User: What is the target, and where does the binder sit?

Advisor: The target is UPF0102 protein A2887_03085, from Pseudomonadota. The site is a largely hydrophobic helix face and a neighbouring loop, edged by positively charged side chains. All structures and binding outcomes here are computed predictions, not measurements.

User: Here is the target sequence: MHYNLRYKFGILAEKIAIIFLTIKGYKILEWRYKTHGGEVDIIAQKSHEIIFIEVKARKTKLLIEEVLRPQQIKRIKRAAEIFIAKNPRFHDCLWRFDFIEVGRFFIPKHHKNFIS

And here is the starting minibinder, 73 residues long: SKEEQIEAARRNVKEQLRLFLKDYKNGEPSDAGDKIVAEIAGSSPEIREAAAEVVEEILEEEEEEEEEEEEEQ

Predicted complex (target, then binder):
Amino acid sequence: MHYNLRYKFGILAEKIAIIFLTIKGYKILEWRYKTHGGEVDIIAQKSHEIIFIEVKARKTKLLIEEVLRPQQIKRIKRAAEIFIAKNPRFHDCLWRFDFIEVGRFFIPKHHKNFIS
Amino acid sequence: SKEEQIEAARRNVKEQLRLFLKDYKNGEPSDAGDKIVAEIAGSSPEIREAAAEVVEEILEEEEEEEEEEEEEQ
């Protein structure tokens, strides 16, 4: 069974992000969290914060600066609401929304608190 | 000693990351990334910092190699 190369690149970018987050002391709670109302690439915990993280991989040597579209932001927030509702132990935790860029050469750039 | 543990972590992360990238380039599934995570999770800040330095170094090497390949025909 063969996956599309673009699909494999997205998975690699997410795994690189997970490695970098682990190095920085984050605990990975979920990868590719999907619900009826939304989805988010990574859910992690550090201290008393639950962090919902989107990973964006650059396509080519032509650098395209991408901004999360409003519809995607709504889906990420919805996924976060669902996750916290299903995990009462995190109800007292602060929420944080982060964005990680993984370039063609896999050096992550971590943008904290990208969504208020 | 701490220095020996830090150097062992540098070697291990370096080896596993190079294997991970090689397997990726060949379109192969890889557990090397999971092994890196397993080694670093719960480790001391010094070991995590050393691992971060190695990861950055290796990824910069990959960037240089990709640029050279694109300039060659």
């Amino acid at each position: 069974m063969h996956y599309n190369l673009r699909y494999k690149f997205g998975i690699l970018a997410e795994k690189i992000a997970i490695i970098f987050l682990t190095i920085k002391g984050y605990k990975i709670l979920e990868w590719r969290y999907k619900t009826h109302g939304g989805e988010v690439d990574i859910i992690a915990q550090k201290s008393h914060e639950i962090i919902f993280i989107e990973v964006k991989a650059r396509k080519t040597k032509l650098l395209i600066e991408e901004v999360l579209r409003p519809q995607q932001i709504k889906r990420i927030k919805r996924a976060a609401e669902i996750f916290i509702a299903k995990n009462p132990r995190f109800h007292d935790c602060l929420w944080r929304f982060d964005f990680i860029e993984v370039g063609r050469f896999f050096i992550p750039k971590h943008h904290k608190n990208f969504i208020s | 000693s701490k220095e020996e543990q830090i150097e062992a972590a540098r070697r291990n992360v370096k080896e596993q990351l190079r294997l991970f990238l090689k397997d990726y380039k060949n379109g192969e599934p890889s557990d090397a990334g999971d092994k890196i995570v397993a080694e670093i999770a719960g480790s001391s800040p010094e070991i995590r910092e050393a691992a971060a330095e190695v990861v950055e170094e290796i990824l910069e090497e990959e960037e240089e190699e990709e640029e050279e390949e694109e300039e060659e025909q």

How do they meet?

Advisor: On the binder's first helix, Phe20 and Tyr24 lie around target Leu12. On its second, Ile36, Val37 and Ile40 cover target Ile19, Thr22 and Ile23. Its third helix runs from target Ile23 to the target loop spanning Arg104 to Ile107.

User: What happens in the trial of F20Q/V37L?

Advisor: The pair ranks worse than the starting design, which remains the baseline. Binder Phe20 originally rests against target Leu12, Lys15 and Ile16, and binder Val37 against target Ile19. The variant cannot be placed reliably. Polar glutamine may suit that greasy patch poorly, but neither mutation is tested alone.

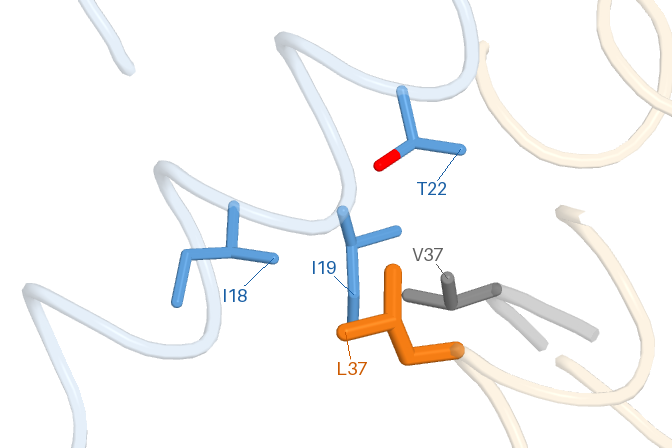
V37L beside target Ile18, Ile19 and Thr22, with the old side chain gray, the new one orange and target residues blue. In every panel, a dashed line is a polar contact in that particular model; only those that persist from model to model count as bonds in the text.

User: And R48I/L59Q/E60K?

Advisor: This is predicted to impair binding. In the baseline, Arg48 meets target Ile23 and Gly25, Leu59 meets target Phe106 and Ile107, and Glu60 grazes that same Ile107. The new arrangement is uncertain, so the loss of hydrophobic leucine is only one possible cause.

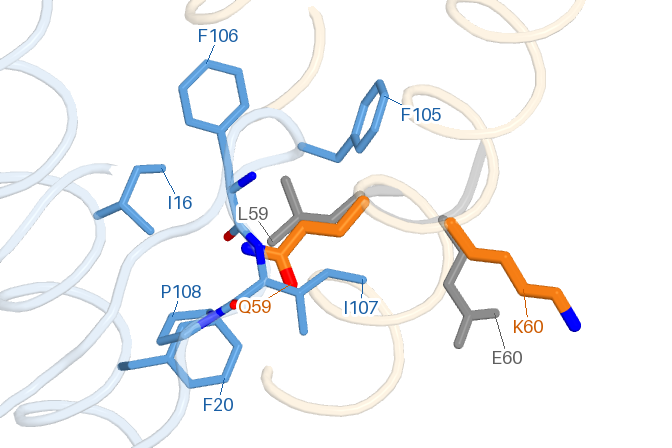
L59Q/E60K laid onto the earlier pose, with target Ile16, Phe20 and Phe105 through Pro108.

User: What does V55F do?

Advisor: It is expected to help, and becomes the baseline. Binder Val55 reaches only target Ile23, whereas phenylalanine also reaches target Ile19, Phe20 and Pro108. The ring probably fills hydrophobic space between the target's helix and loop. The gain comes although binder Tyr24 leaves target Phe106 and binder Gly27 loses its backbone hydrogen bond to target Lys8.

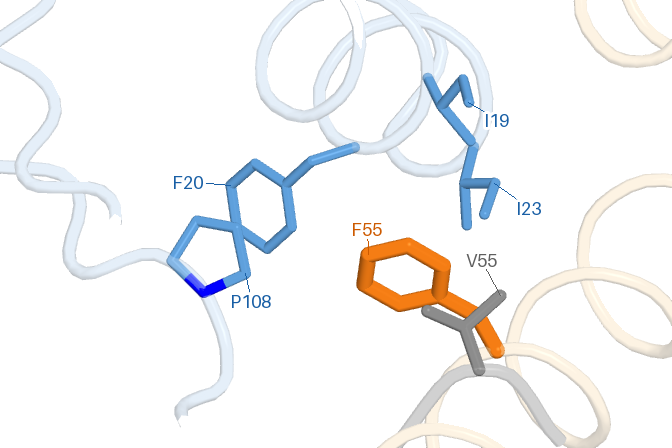
V55F among target Ile19, Phe20, Ile23 and Pro108.

User: How about reversing a charge with E70K?

Advisor: Predicted affinity is about the same, so the baseline keeps Glu70. Here the glutamate only brushes target Arg104, and lysine finds no lasting partner, while binder Glu63 picks up target Phe106. Such a marginal position may simply contribute little.

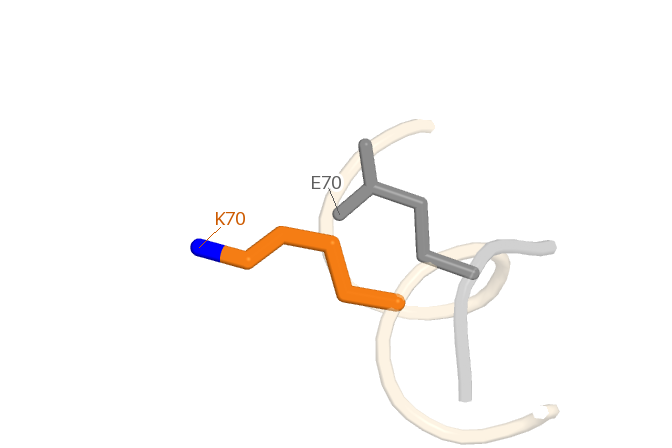
E70K with the old binder laid onto the new pose and no target residue near enough to draw.

User: What about Y24L/E69Q?

Advisor: That variant is a poorer predicted binder. Leucine retains tyrosine's contact with target Leu12, and binder position 69 has no steady hold on the target in either form. The contacts do not explain the drop.

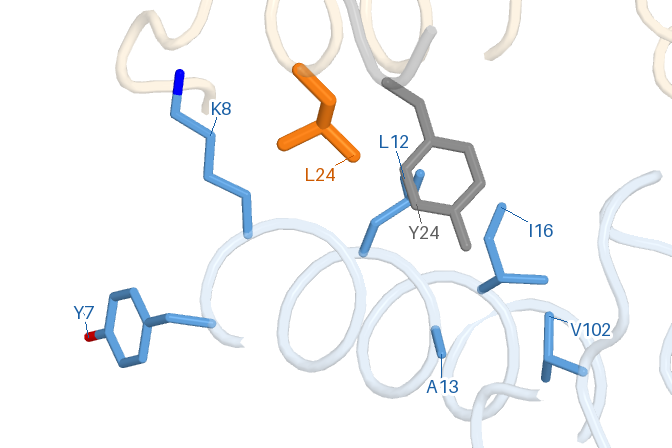
Y24L with nearby target residues, including Lys8, Leu12 and Ile16.

User: How does F20Y/E63Q fare?

Advisor: It ranks worse. Binder Tyr20 meets target Leu12, Lys15 and Ile16 just as phenylalanine does, and binder position 63 goes from skimming target Phe105 to lying against Ile107. Binder Leu21 and Tyr24 also gain target Phe106, and binder Gly27 regains its hydrogen bond. Burying the added hydroxyl could be costly, but the contacts alone do not account for the result.

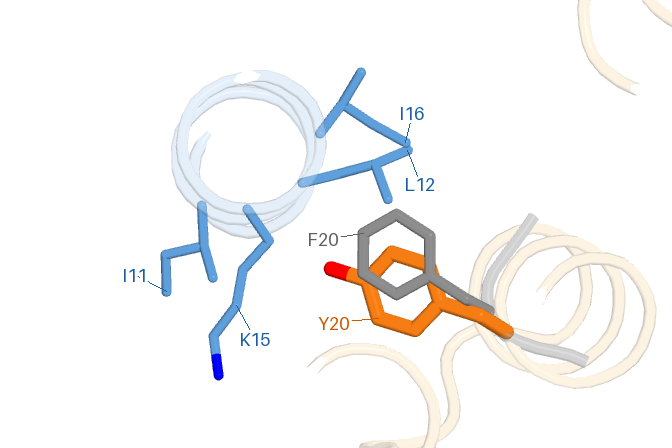
F20Y beside target Ile11, Leu12, Lys15 and Ile16.

User: And E66Q?

Advisor: Predicted affinity is higher, and the mutation joins the baseline. Binder Glu66 lightly touches target Arg104 and Phe105, while glutamine keeps only the light touch on Phe105. A neutral amide may sit more comfortably by that ring, though such faint contacts offer little evidence.

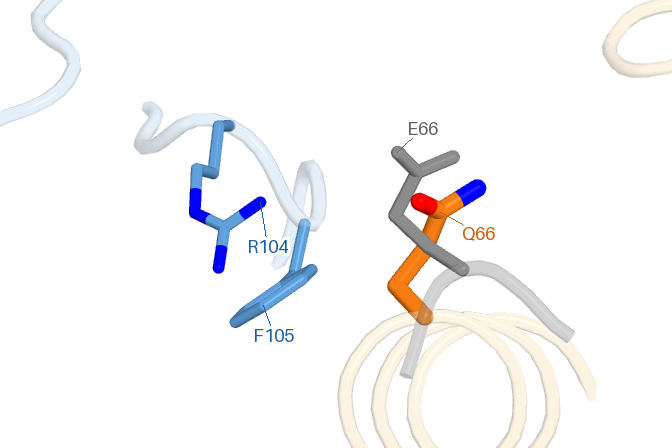
E66Q next to target Arg104 and Phe105.

User: What does L59I change?

Advisor: It is expected to hurt. Both isomers contact target Phe106 and Ile107, but binder Arg48 loses its hydrogen bond to the backbone of target Ile23, and binder Glu62 and Glu67 lose target Phe106 and Phe105, respectively. Isoleucine branches closer to the backbone, which may shift how the third helix sits.

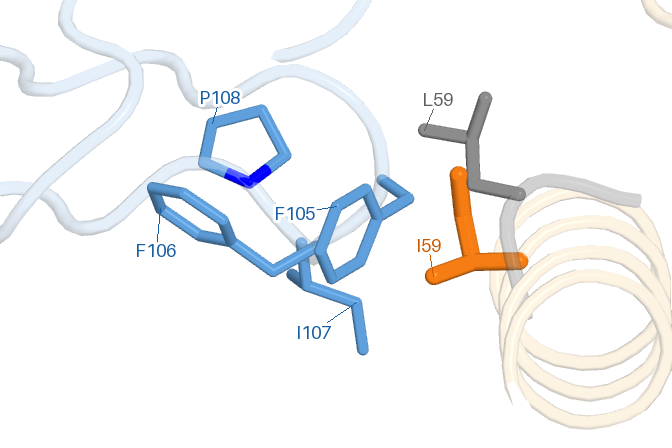
L59I with target Phe105, Phe106, Ile107 and Pro108.

User: What comes of Q66F?

Advisor: Predicted affinity is lower, so Gln66 stays. The new ring grazes target Arg104 instead of Phe105. Meanwhile, binder Phe20 parts from target Ile16, and binder Glu67 from target Phe105. The added bulk seems to find no hydrophobic partner.

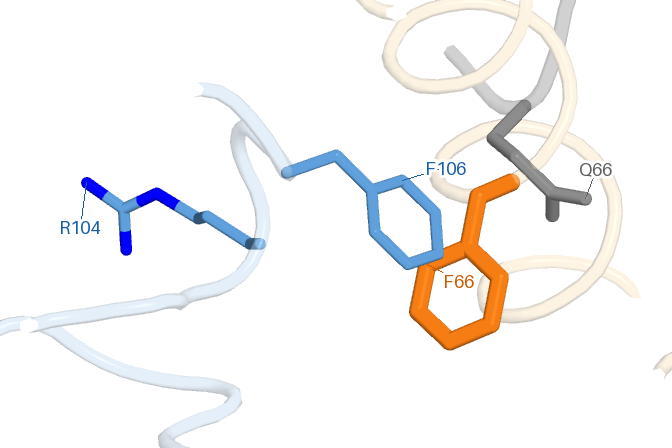
Q66F near target Arg104 and Phe106, with the old binder laid onto the new pose.

User: And Y24M?

Advisor: It ranks about level with the baseline and is not carried forward. Binder Tyr24 now covers target Lys8, Phe9 and Leu12, while methionine keeps only Leu12. Elsewhere, binder Val37 gains target Thr22 and binder Glu67 loses target Phe105, so the changes may offset one another.

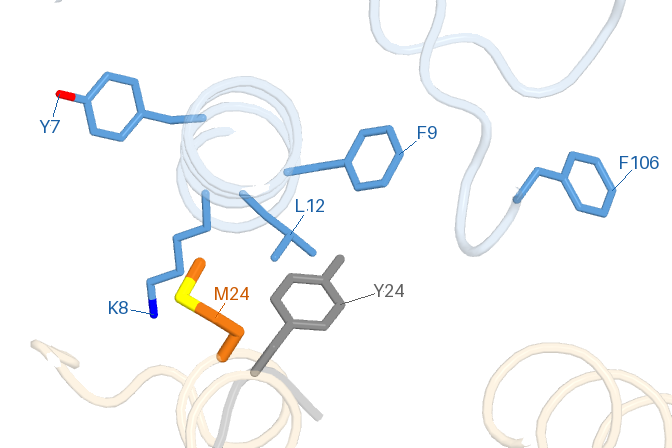
Y24M among target Tyr7, Lys8, Phe9, Leu12 and Phe106.

User: How does E28P do?

Advisor: It ranks far worse. This binder loop position makes no sustained target contact before or after. Binder Pro29 gains target Ile11 and binder Val37 gains target Thr22, which does not explain a large loss. Proline restricts the backbone, so it might distort the link between the binder's first two helices.

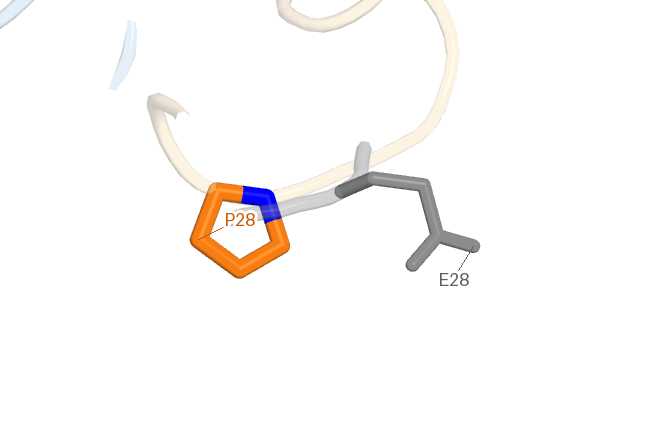
E28P with the old binder laid onto the new pose and no target residue within drawing range.

User: What about V37Y?

Advisor: This is predicted to impair binding greatly. Binder Val37 sits against target Ile19, and with tyrosine there the complex has no trustworthy pose. A plausible reading is that the large ring does not fit this spot on the second helix.

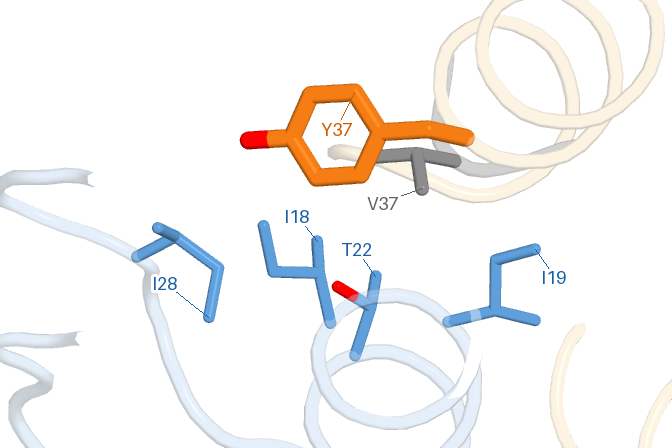
V37Y with target Ile18, Ile19, Thr22 and Ile28.

User: What happens with F20L/G33F/I40L?

Advisor: The result is a far better predicted binder, and all three mutations enter the baseline. Binder Gly33 scarcely reaches target Ile19, but Phe33 spreads over target Lys15, Ile18 and Ile19. Binder Leu20 keeps target Leu12 while giving up Lys15 and Ile16, and binder Leu40 keeps target Ile23 while giving up Thr22. Binder Val37 loses target Ile19. The new ring may take over that surface, with the smaller Leu20 making room, but no single mutation can be credited.

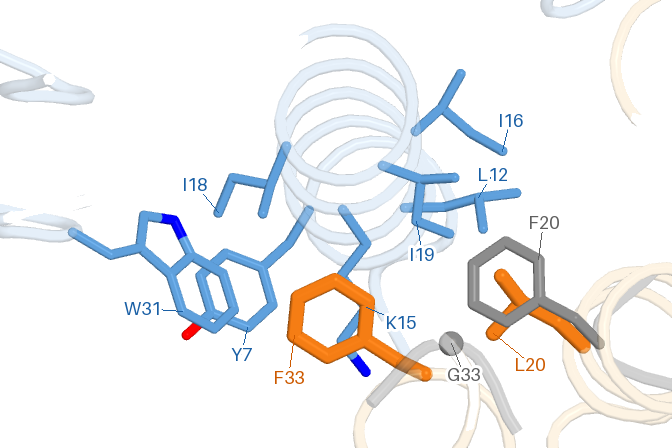
F20L/G33F with target residues including Leu12, Lys15, Ile18 and Ile19.

User: And E62N/E63A?

Advisor: The pair is predicted to improve binding and is carried forward. Binder Asn62 brushes target Phe105 and Phe106, where glutamate has no steady contact, and binder Ala63 preserves the packing against target Phe105. Binder Gln66 gains a hydrogen bond to the backbone of target Arg104. Less charge beside the aromatic rings may let the helix settle, though the two mutations' effects cannot be separated.

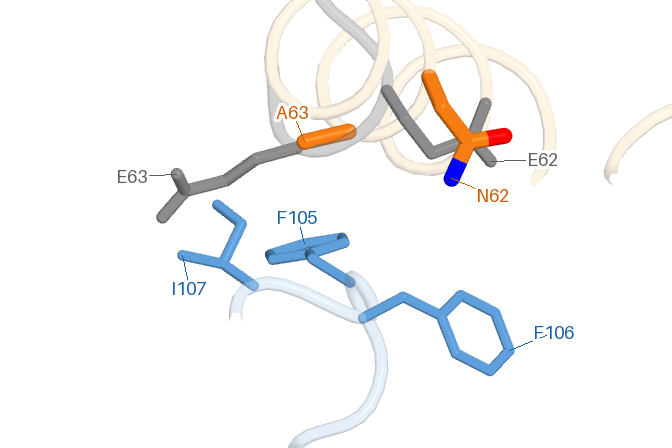
E62N/E63A beside target Phe105, Phe106 and Ile107.

User: What does L40V do?

Advisor: Predicted affinity hardly moves, and the baseline keeps Leu40. Valine holds on to target Ile23 and adds Thr22, suggesting that either aliphatic side chain serves here.

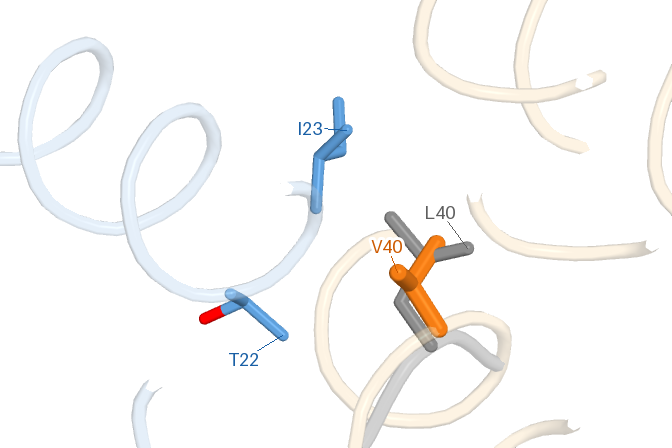
L40V next to target Thr22 and Ile23.

User: How about L59I/Q66H?

Advisor: Together they are expected to hurt. Binder Ile59 still meets target Phe106 and Ile107. Binder His66 stays against target Phe105 but lacks glutamine's hydrogen bond to the target Arg104 backbone. That loss may matter, but L59I alone ranks worse on an earlier baseline, so histidine's share is unclear.

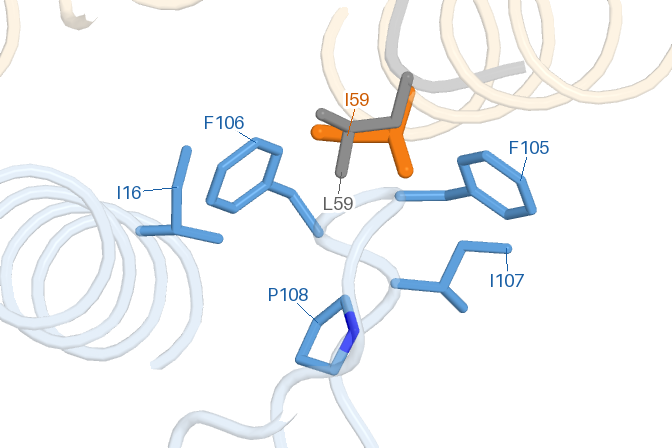
L59I with target Ile16 and Phe105 through Pro108.

User: Which design ranks best overall?

Advisor: The one carrying F20L/G33F/I40L/V55F/E62N/E63A/E66Q. It ranks far better than the start, and its interface is predicted with confidence. Its sequence is: SKEEQIEAARRNVKEQLRLLLKDYKNGEPSDAFDKIVAELAGSSPEIREAAAEVFEEILEENAEEQEEEEEEQ

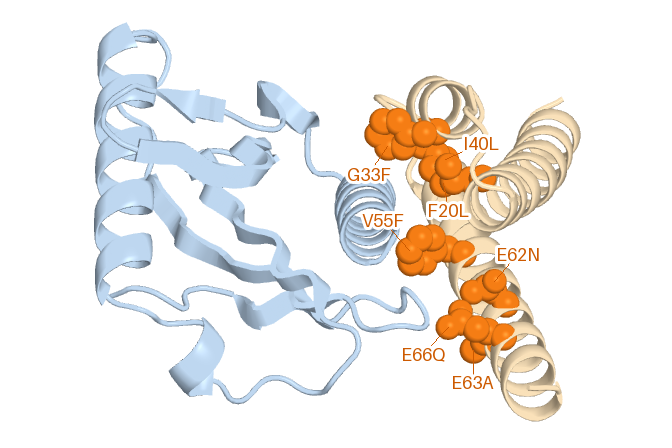
The whole final complex, with the target pale blue, the binder pale orange and side chains that differ from the start as orange spheres.

User: So what does this target want from a binder?

Advisor: The predictions favor broad hydrophobic cover of the target helix. Binder Phe55 has the clearest individual support, bridging target Ile16, Ile19, Phe20 and Ile23 to Pro108. Binder Phe33, in company with Leu20 and Leu40, is favored over target Lys15, Ile18 and Ile19. Binder Tyr24, Ile36 and Ala51 extend the cover, and binder Arg48 hydrogen bonds to the backbone of target Ile23.

Along the target loop, they favor leucine at binder position 59 and neutral residues beyond it: Asn62 with Ala63, and Gln66, whose amide can reach the target backbone. Binder Glu70 forms a salt bridge with target Arg104 in the final model, although reversing its charge on an earlier baseline changes little.

On the binder, the predictions argue most strongly against proline at 28 and tyrosine at 37, and also against isoleucine at 59 and phenylalanine at 66. Aromatic bulk appears useful only where there is room and a hydrophobic surface to receive it.